The target was a bacterial protein containing CBS domains. Its sequence: MNAKVSDVMAKRVITAEPHHTVDHVRGLMQRNKISAVPVVGPSGEAVGIVTSTDLVAEHPGGAHISQLMTEGVRAVPAYNDASVAARIMRKQKLHHVVVTHEKKVVGIVSAFDLLKLVEDHRFVMKSGPTPSKKAKGSRKGSAP

The starting design was a minibinder of 82 residues: QDFFAIFFKEAIYILFESAAKFDPENPSKTIKYLRKLHKALQELENSSDSASTISILEKIEDYVIEFVDIILNDDDDDDDDD

In silico complex, binder last:
């Protein structure tokens, strides 16, 4: 599997700024059919992320997203393998990672962006169907 | 809101199509995640409030990420001997 994060990320990143309102970001999510929006600072750097989970609680529609966004956003460079993003998301229980190039947000990867690789099914087609063998603790479960 | 439900229905459809095309290399893992997703989809269809809907959508995202991580990273070098 050789797909890069840039190959799977949404081609058009939809971002918000810390002073944007809850209503504004909710509208962005609806219009663009996305569940997470990176929040960027004045230089285009990641300062947070707002997800659909963040919007579950009741918030005044005029509240600023800086008051509810997740500030510890995980970012990966656009040139990393998509598998790096998947592993980070799984291990850190993140449903999105921000994609950067030269320290600026250029994209976001969601669970469903990664699913595009499964839809293409090419990433299970490494030189053959035989997976690597290094498992410990499990025999080949089908052997008597 | 209805938007989140519509968005995740489309994504779940993509996931089912992907699983149907999945290489038999990891059939038991594919079936495991398909069952989890099917159950979550039933829960989503029956959900009537925002908190329940979001909780179920998060589960669906967790299952998708676990599935994709296993496929993309082929962790059988560490855990699976086949």
């Amino acid at each position: 599997m050789n797909a890069k994060v840039s190959d799977v990320m949404a081609k058009r990143v939809i971002t918000a700024e810390p002073h944007h309102t809850v209503d504004h970001v909710r509208g962005l999510m609806q219009r663009n059919k996305i569940s997470a929006v990176p929040v960027v600072g004045p230089s285009g750097e990641a300062v947070g992320i707002v997800t659909s989970t963040d919007l579950v609680a009741e918030h005044p529609g005029g509240a600023h997203i800086s008051q509810l966004m997740t500030e510890g956003v995980r970012a990966v460079p656009a040139y990393n393998d998509a598998s790096v993003a998947a592993r980070i998301m799984r291990k850190q229980k993140l449903h999105h990672v921000v994609v950067t190039h030269e320290k600026k947000v250029v994209g976001i990867v969601s669970a469903f962006d990664l699913l595009k690789l499964v839809e293409d099914h090419r990433f299970v087609m490494k030189s053959g169907p035989t997976p690597s063998k290094k498992a410990k603790g499990s025999r080949k479960g089908s052997a008597p | 809101q209805d938007f989140f439900a519509i968005f995740f229905k489309e994504a779940i459809y993509i996931l089912f199509e992907s699983a149907a095309k999945f290489d038999p290399e990891n059939p038991s893992k594919t079936i495991k995640y398909l069952r989890k997703l099917h159950k979550a989809l039933q829960e989503l269809e029956n959900s009537s409030d925002s908190a329940s809907t979001i909780s179920i959508l998060e589960k669906i995202e967790d299952y998708v990420i676990e599935f994709v991580d296993i496929i993309l990273n082929d962790d059988d070098d560490d855990d699976d001997d086949d």

The site was a largely helical surface. Target F112, L115 and V118 formed a hydrophobic stretch, accompanied by H95 in a loop, the basic R87 and R90, and a patch around T53 and V56. The binder met it with helices 1 and 3, followed by an acidic tail. All structures and binding outcomes here are computed predictions, with no affinity measurements behind them. Every mutation was made in the binder, and each candidate was compared with the reference, the best design up to that point.

The first candidate carried I54Q, E58R and F67S, all in helix 3. I54 had packed on target T53 and V56, E58 on target T53 and H95, and F67 had grazed target V118. The predicted effect on binding, relative to the reference, was a large reduction. No reliable pose emerged. Replacing two hydrophobic side chains with polar ones may have weakened the helix's packing, although the charge reversal could also have contributed.

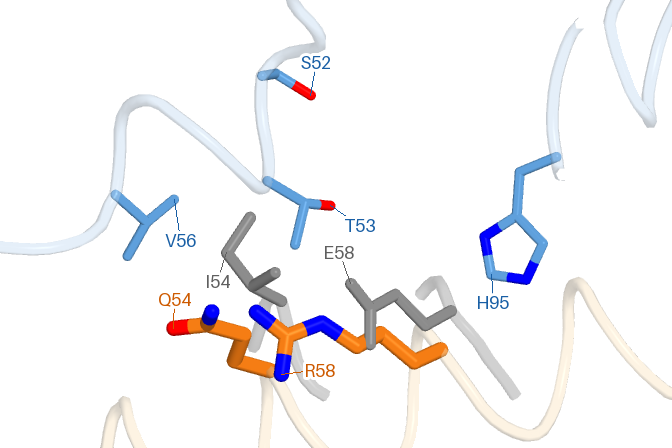
I54Q and E58R near target S52, T53, V56 and H95, with old side chains gray, new ones orange and target residues blue. Here and below, any dashes link polar atoms that lie close in one sampled model; the text goes by what most predictions agree on, which may be fewer bonds.

Next came K29R in helix 2, E58N in helix 3 and D74G in the tail. Only E58 had steady contacts, with target T53 and H95. The modelled hold on the target became tighter, and this candidate became the reference. N58 kept H95, G74 brushed target R87, and R29 made no lasting contact. The pose shifted, and binder D76 and D79 formed salt bridges with target K91 and R90. A short, neutral side chain may have suited position 58, but its contribution was not isolated.

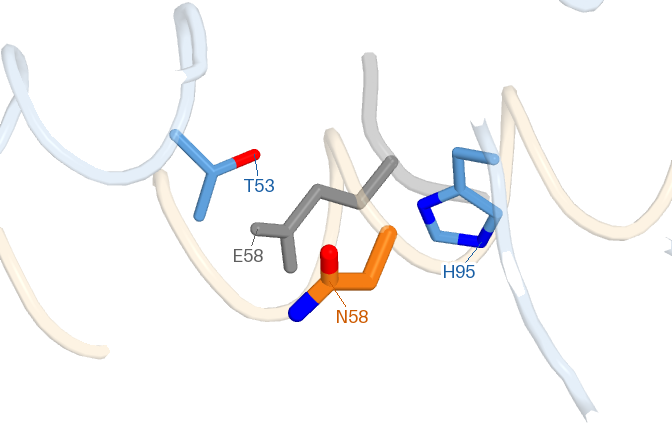
E58N beside target T53 and H95.

Another candidate combined K9R in helix 1 with T53K and E61T in helix 3. K9 had no steady partner, binder T53 lay against target V56, and E61 hydrogen-bonded to target H95. With these applied, binding was expected to weaken. R9 and K53 had no stable contacts, and T61 touched H95 without the hydrogen bond. Threonine was probably too short to replace glutamate there.

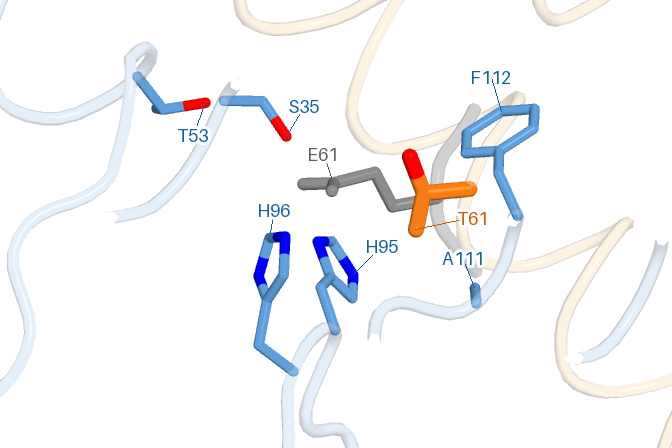
E61T among target S35, H95, H96 and F112.

E61N, V64K and I71V all altered helix 3. E61 had bonded to target H95, V64 had packed on target A111, F112 and L115, and I71 on target V118 and F123. What this did to predicted binding was reduce it sharply, leaving no dependable pose. Lysine at 64 was a likely cause, since burying a charge against nonpolar residues is costly, and shortening E61 may have added to the damage.

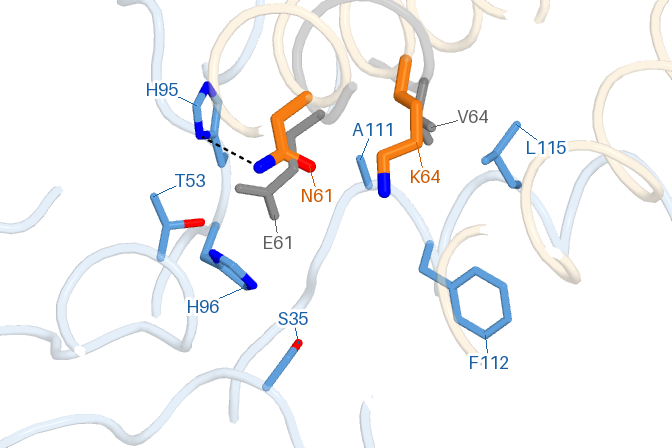
E61N and V64K near target H95, A111, F112 and L115.

L15I in helix 1 was paired with D77Y and D79S in the tail. L15 had rested on target L115, D77 had been free, and D79 had formed a salt bridge with target R90. The computed hold was neither tighter nor looser. I15 kept L115, Y77 skimmed target R87 and R90, and S79 lost its partner. A salt bridge from a presumably mobile tail seemed to be worth little.

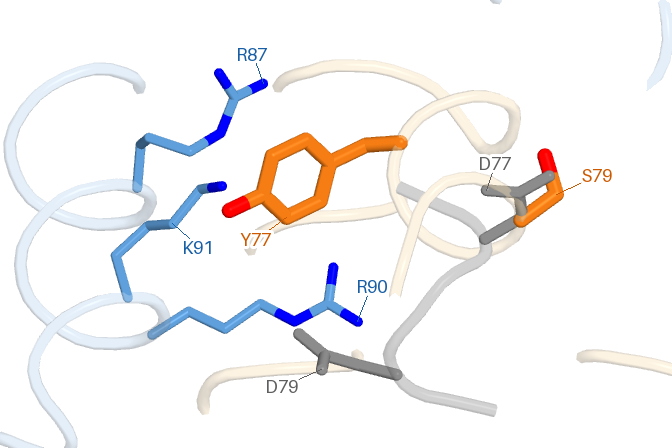
D79S and D77Y near target R87, R90 and K91, with the old binder overlaid on the new pose.

The following candidate had S18M in helix 1, with L57Q and I65S in helix 3. S18 had only grazed target E119, and L57 target T53 and V56, whereas I65 packed on target M89, R90 and A111. Binding was predicted to weaken. M18 reached target V118, but Q57 lost contact and S65 retained only M89. The two polar replacements probably gave up useful hydrophobic packing.

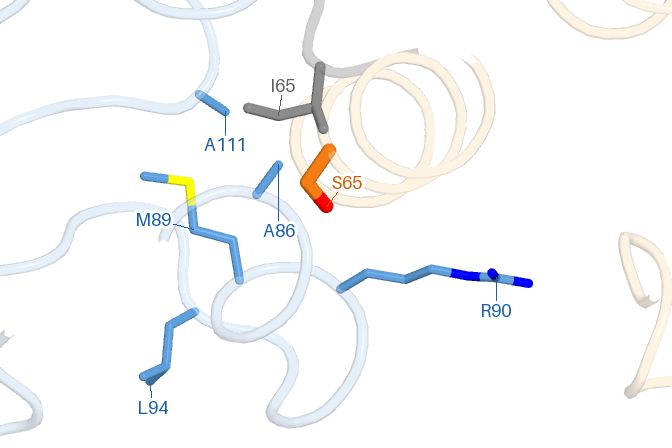
I65S beside target M89, R90 and A111.

N73D changed the end of helix 3, and D76P and D79G the tail. N73 had hydrogen-bonded to the backbone of target S83, while D76 and D79 paired with target K91 and R90. Predicted binding fell steeply, and no pose could be assigned with confidence. Aspartate cannot donate a hydrogen bond to a backbone carbonyl as asparagine can, which offered one explanation. Proline may also have constrained the tail unfavorably.

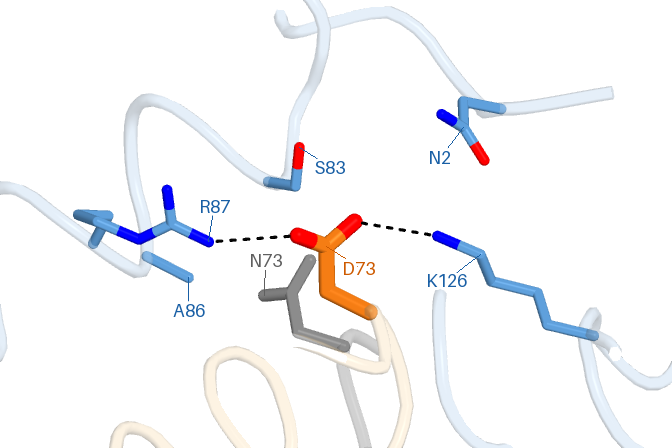
N73D near target S83, A86 and R87.

V64I and D69L in helix 3 came with D76W in the tail. V64 had packed on target A111, F112 and L115, D69 had formed salt bridges with target R87 and R90, and D76 with target K91. The modelled grip stayed about the same. I64 kept F112 and L115, L69 packed on target A86 and both arginines, and W76 had no steady partner. Arginine has a nonpolar stem, so packing may have compensated for the lost charge pairs, as may new hydrogen bonds from binder N58 to target T53 and H95.

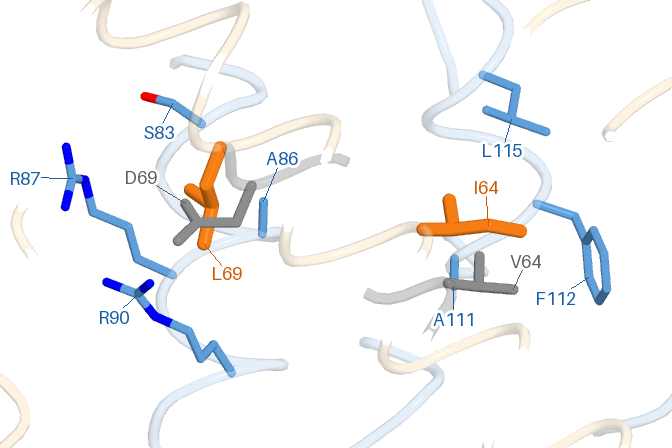
D69L and V64I near target R87, R90, F112 and L115.

F8I and L15M in helix 1 were tested with L72T in helix 3. F8 had touched target F112, L15 target L115, and L72 target M1, S83, V118 and F123. The association was expected to weaken. I8 scarcely reached F112 and M15 kept L115, while T72 traded its former partners for target L117. The smaller, more polar threonine plausibly filled that space poorly.

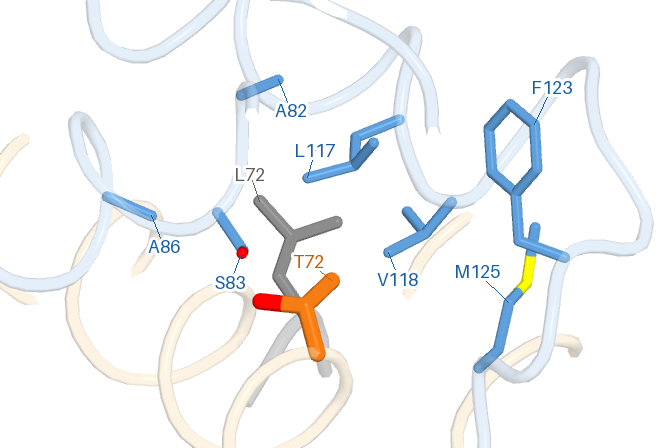
L72T among target S83, L117, V118 and F123.

Then came E10R in helix 1, with L57M and I65V in helix 3. E10 had no stable contact, L57 lightly touched target T53 and V56, and I65 packed on target M89, R90 and A111. Predicted binding improved, making this the new reference. M57 now packed properly on T53 and V56, V65 exchanged A111 for target H95, and R10 remained free. Flexible methionine and compact valine may have fitted better while staying hydrophobic, unlike the earlier glutamine and serine. The tail's salt bridges to target K91 and R90 disappeared, again suggesting that they were dispensable.

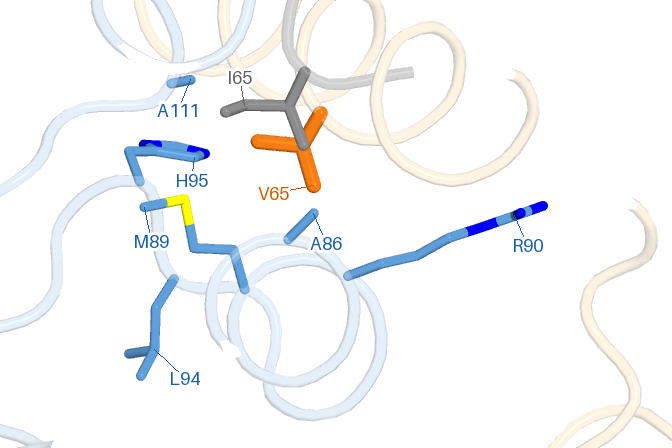
I65V near target M89, R90, H95 and A111.

F4W, F7R and L15N all lay in helix 1, where the old residues had packed on target S52, K33 and L115, respectively. The computed hold was essentially unchanged. W4 lost contact, R7 formed a salt bridge with target E119, and N15 met target F123. The helix apparently found a different, comparably favorable seat.

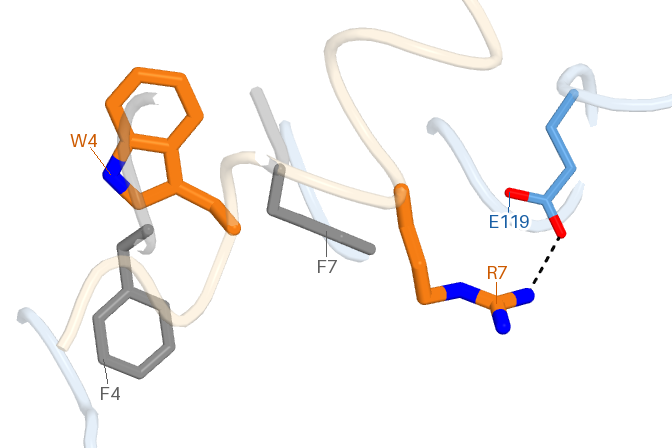
F4W and F7R with target E119, the old binder overlaid on the new pose.

F4Q in helix 1 was combined with T53I and I71V in helix 3. F4 had touched target S52, binder T53 target V56, and I71 target V118. Binding was expected to persist at about the same level. Q4 had no steady contact, while I53 and V71 kept their predecessors' partners. Valine seemed sufficient at 71, making it an unlikely cause of the earlier collapse alongside E61N and V64K.

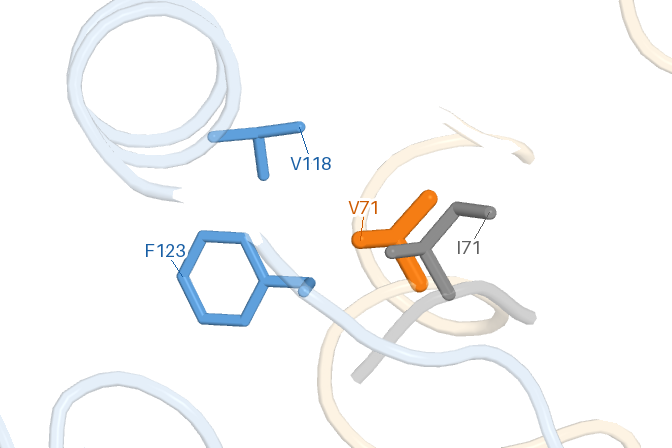
I71V near target V118 and F123, with the old binder overlaid on the new pose.

F22M in helix 1 came with D78G and D79G in the tail. F22 had packed on target V118 and F123, and neither aspartate had a lasting partner in this reference. The effect on predicted binding was essentially nil. M22 moved to target R122, and the glycines stayed free. The aromatic ring at this edge of the interface appeared replaceable.

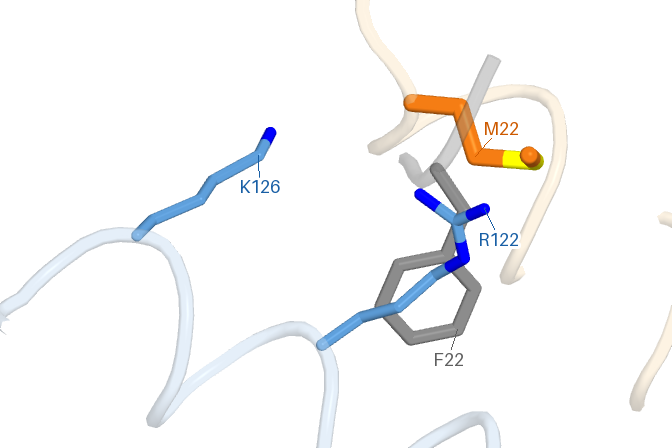
F22M near target R122 and K126, with the old binder overlaid on the new pose.

I14A in helix 1, V68T in helix 3 and D76P in the tail formed another candidate. I14 had packed on target L115 and E119, V68 on target L114, L115 and V118, and D76 on nothing steadily. The modelled hold became looser. A14 lost L115, T68 lost V118, and P76 brushed target R87 and R90. Threonine resembles valine in shape, but its hydroxyl probably suited these nonpolar surroundings badly, and alanine removed further packing.

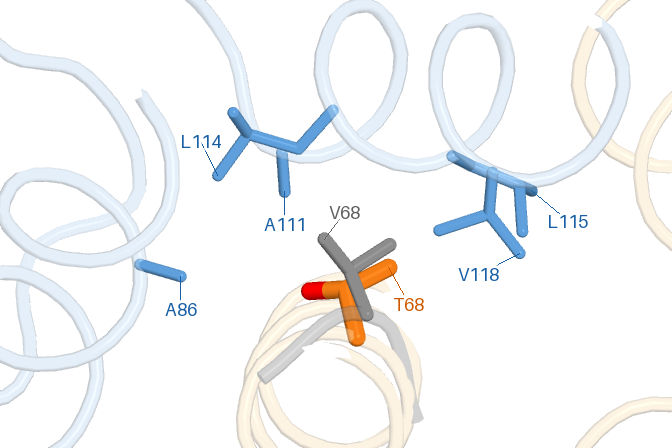
V68T beside target L114, L115 and V118.

F7W, F8P and E17L changed helix 1. F7 had touched target K33, F8 target F112, and E17 had sat near the like charge of target E119. Binding was expected to remain much as before. W7 took up F112, while P8 and L17 made no stable contact. Tryptophan may have covered for the missing ring, and relief of repulsion may have offset proline's cost to the helix.

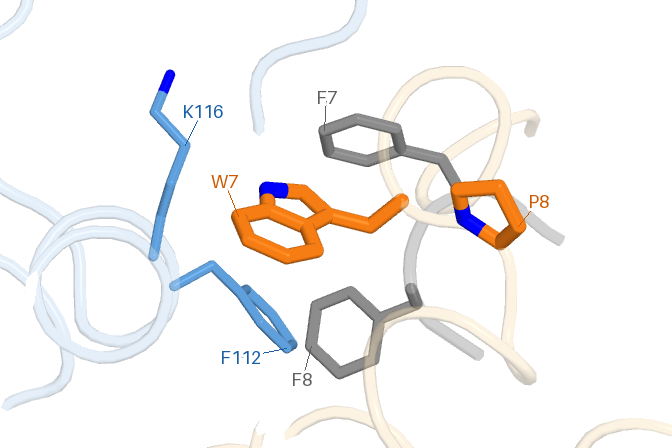
F7W and F8P near target F112 and K116, with the old binder overlaid on the new pose.

Tyrosines were introduced by F3Y in helix 1 and by E61Y and E66Y in helix 3. F3 had packed on target Q30, E61 had bonded to target H95 and touched target F112, and E66 had rested on target R90. The result was a reduction in predicted binding. Y3 and Y66 only grazed target K33 and R90, respectively. Y61 packed widely and hydrogen-bonded to target S35, but no longer to H95. That missing bond was a plausible cause, since no replacement of E61 had appeared in a candidate that matched its reference.

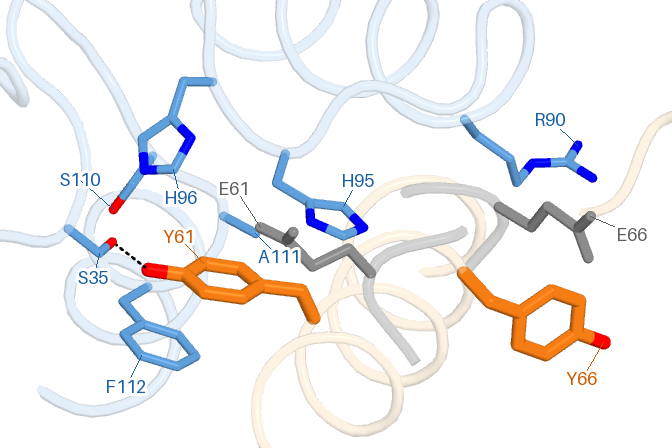
E61Y and E66Y near target S35, R90, H95 and F112.

S18M and F22M in helix 1 were combined with D78G in the tail. S18 had hardly reached target E119, F22 had packed on target V118 and F123, and D78 had been free. The computed hold became tighter, and this candidate became the reference. M18 packed on target V118, E119 and R122, M22 brushed R122, and G78 had no partner. Because F22M and D78G had been neutral together with D79G, the longer side chain at 18 was the likeliest source of the gain. Its earlier appearance in a weaker candidate had coincided with polar replacements at 57 and 65.

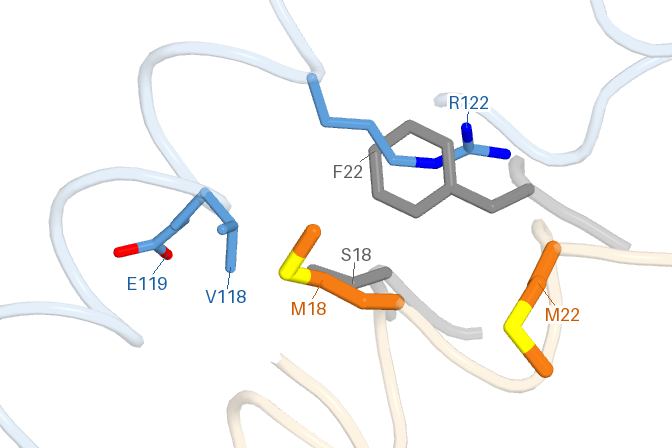
F22M and S18M near target V118, E119 and R122, with the old binder overlaid on the new pose.

That candidate was the best overall, with a confidently modelled interface and far better predicted binding than the start. It carried E10R, S18M, F22M, K29R, L57M, E58N, I65V, D74G and D78G.

Its sequence: QDFFAIFFKRAIYILFEMAAKMDPENPSRTIKYLRKLHKALQELENSSDSASTISIMNKIEDYVVEFVDIILNGDDDGDDDD

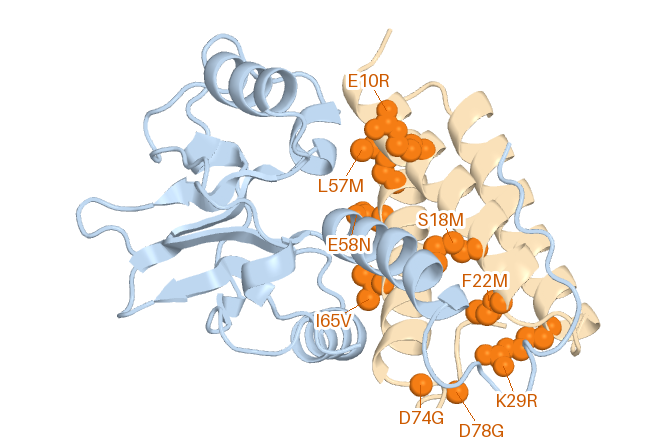
The final complex, with the target pale blue, the binder pale orange and side chains that differ from the start as orange spheres.

Although mutations were always tested in groups, the predictions consistently favored a hydrophobic face on helix 3. Binder V64, V68 and L72 covered the target's stretch from A111 to V118, V65 met target M89 and R90, and I54 and M57 covered target T53 and V56. From helix 1, I14 and a long, flexible M18 extended that packing toward target E119. The favored polar contacts were glutamate at 61 bonding to target H95, with asparagine at 58 beside it, and asparagine at 73 bonding to the backbone of target S83. Binder position 69 accepted either aspartate or leucine against the target's arginines, while F4, F7, F8 and the far end of the tail tolerated considerable change. What the predictions disfavored was polar or charged side chains at binder positions 54, 57, 64, 65, 68 and 72, and giving up the hydrogen bonds made by E61 and N73.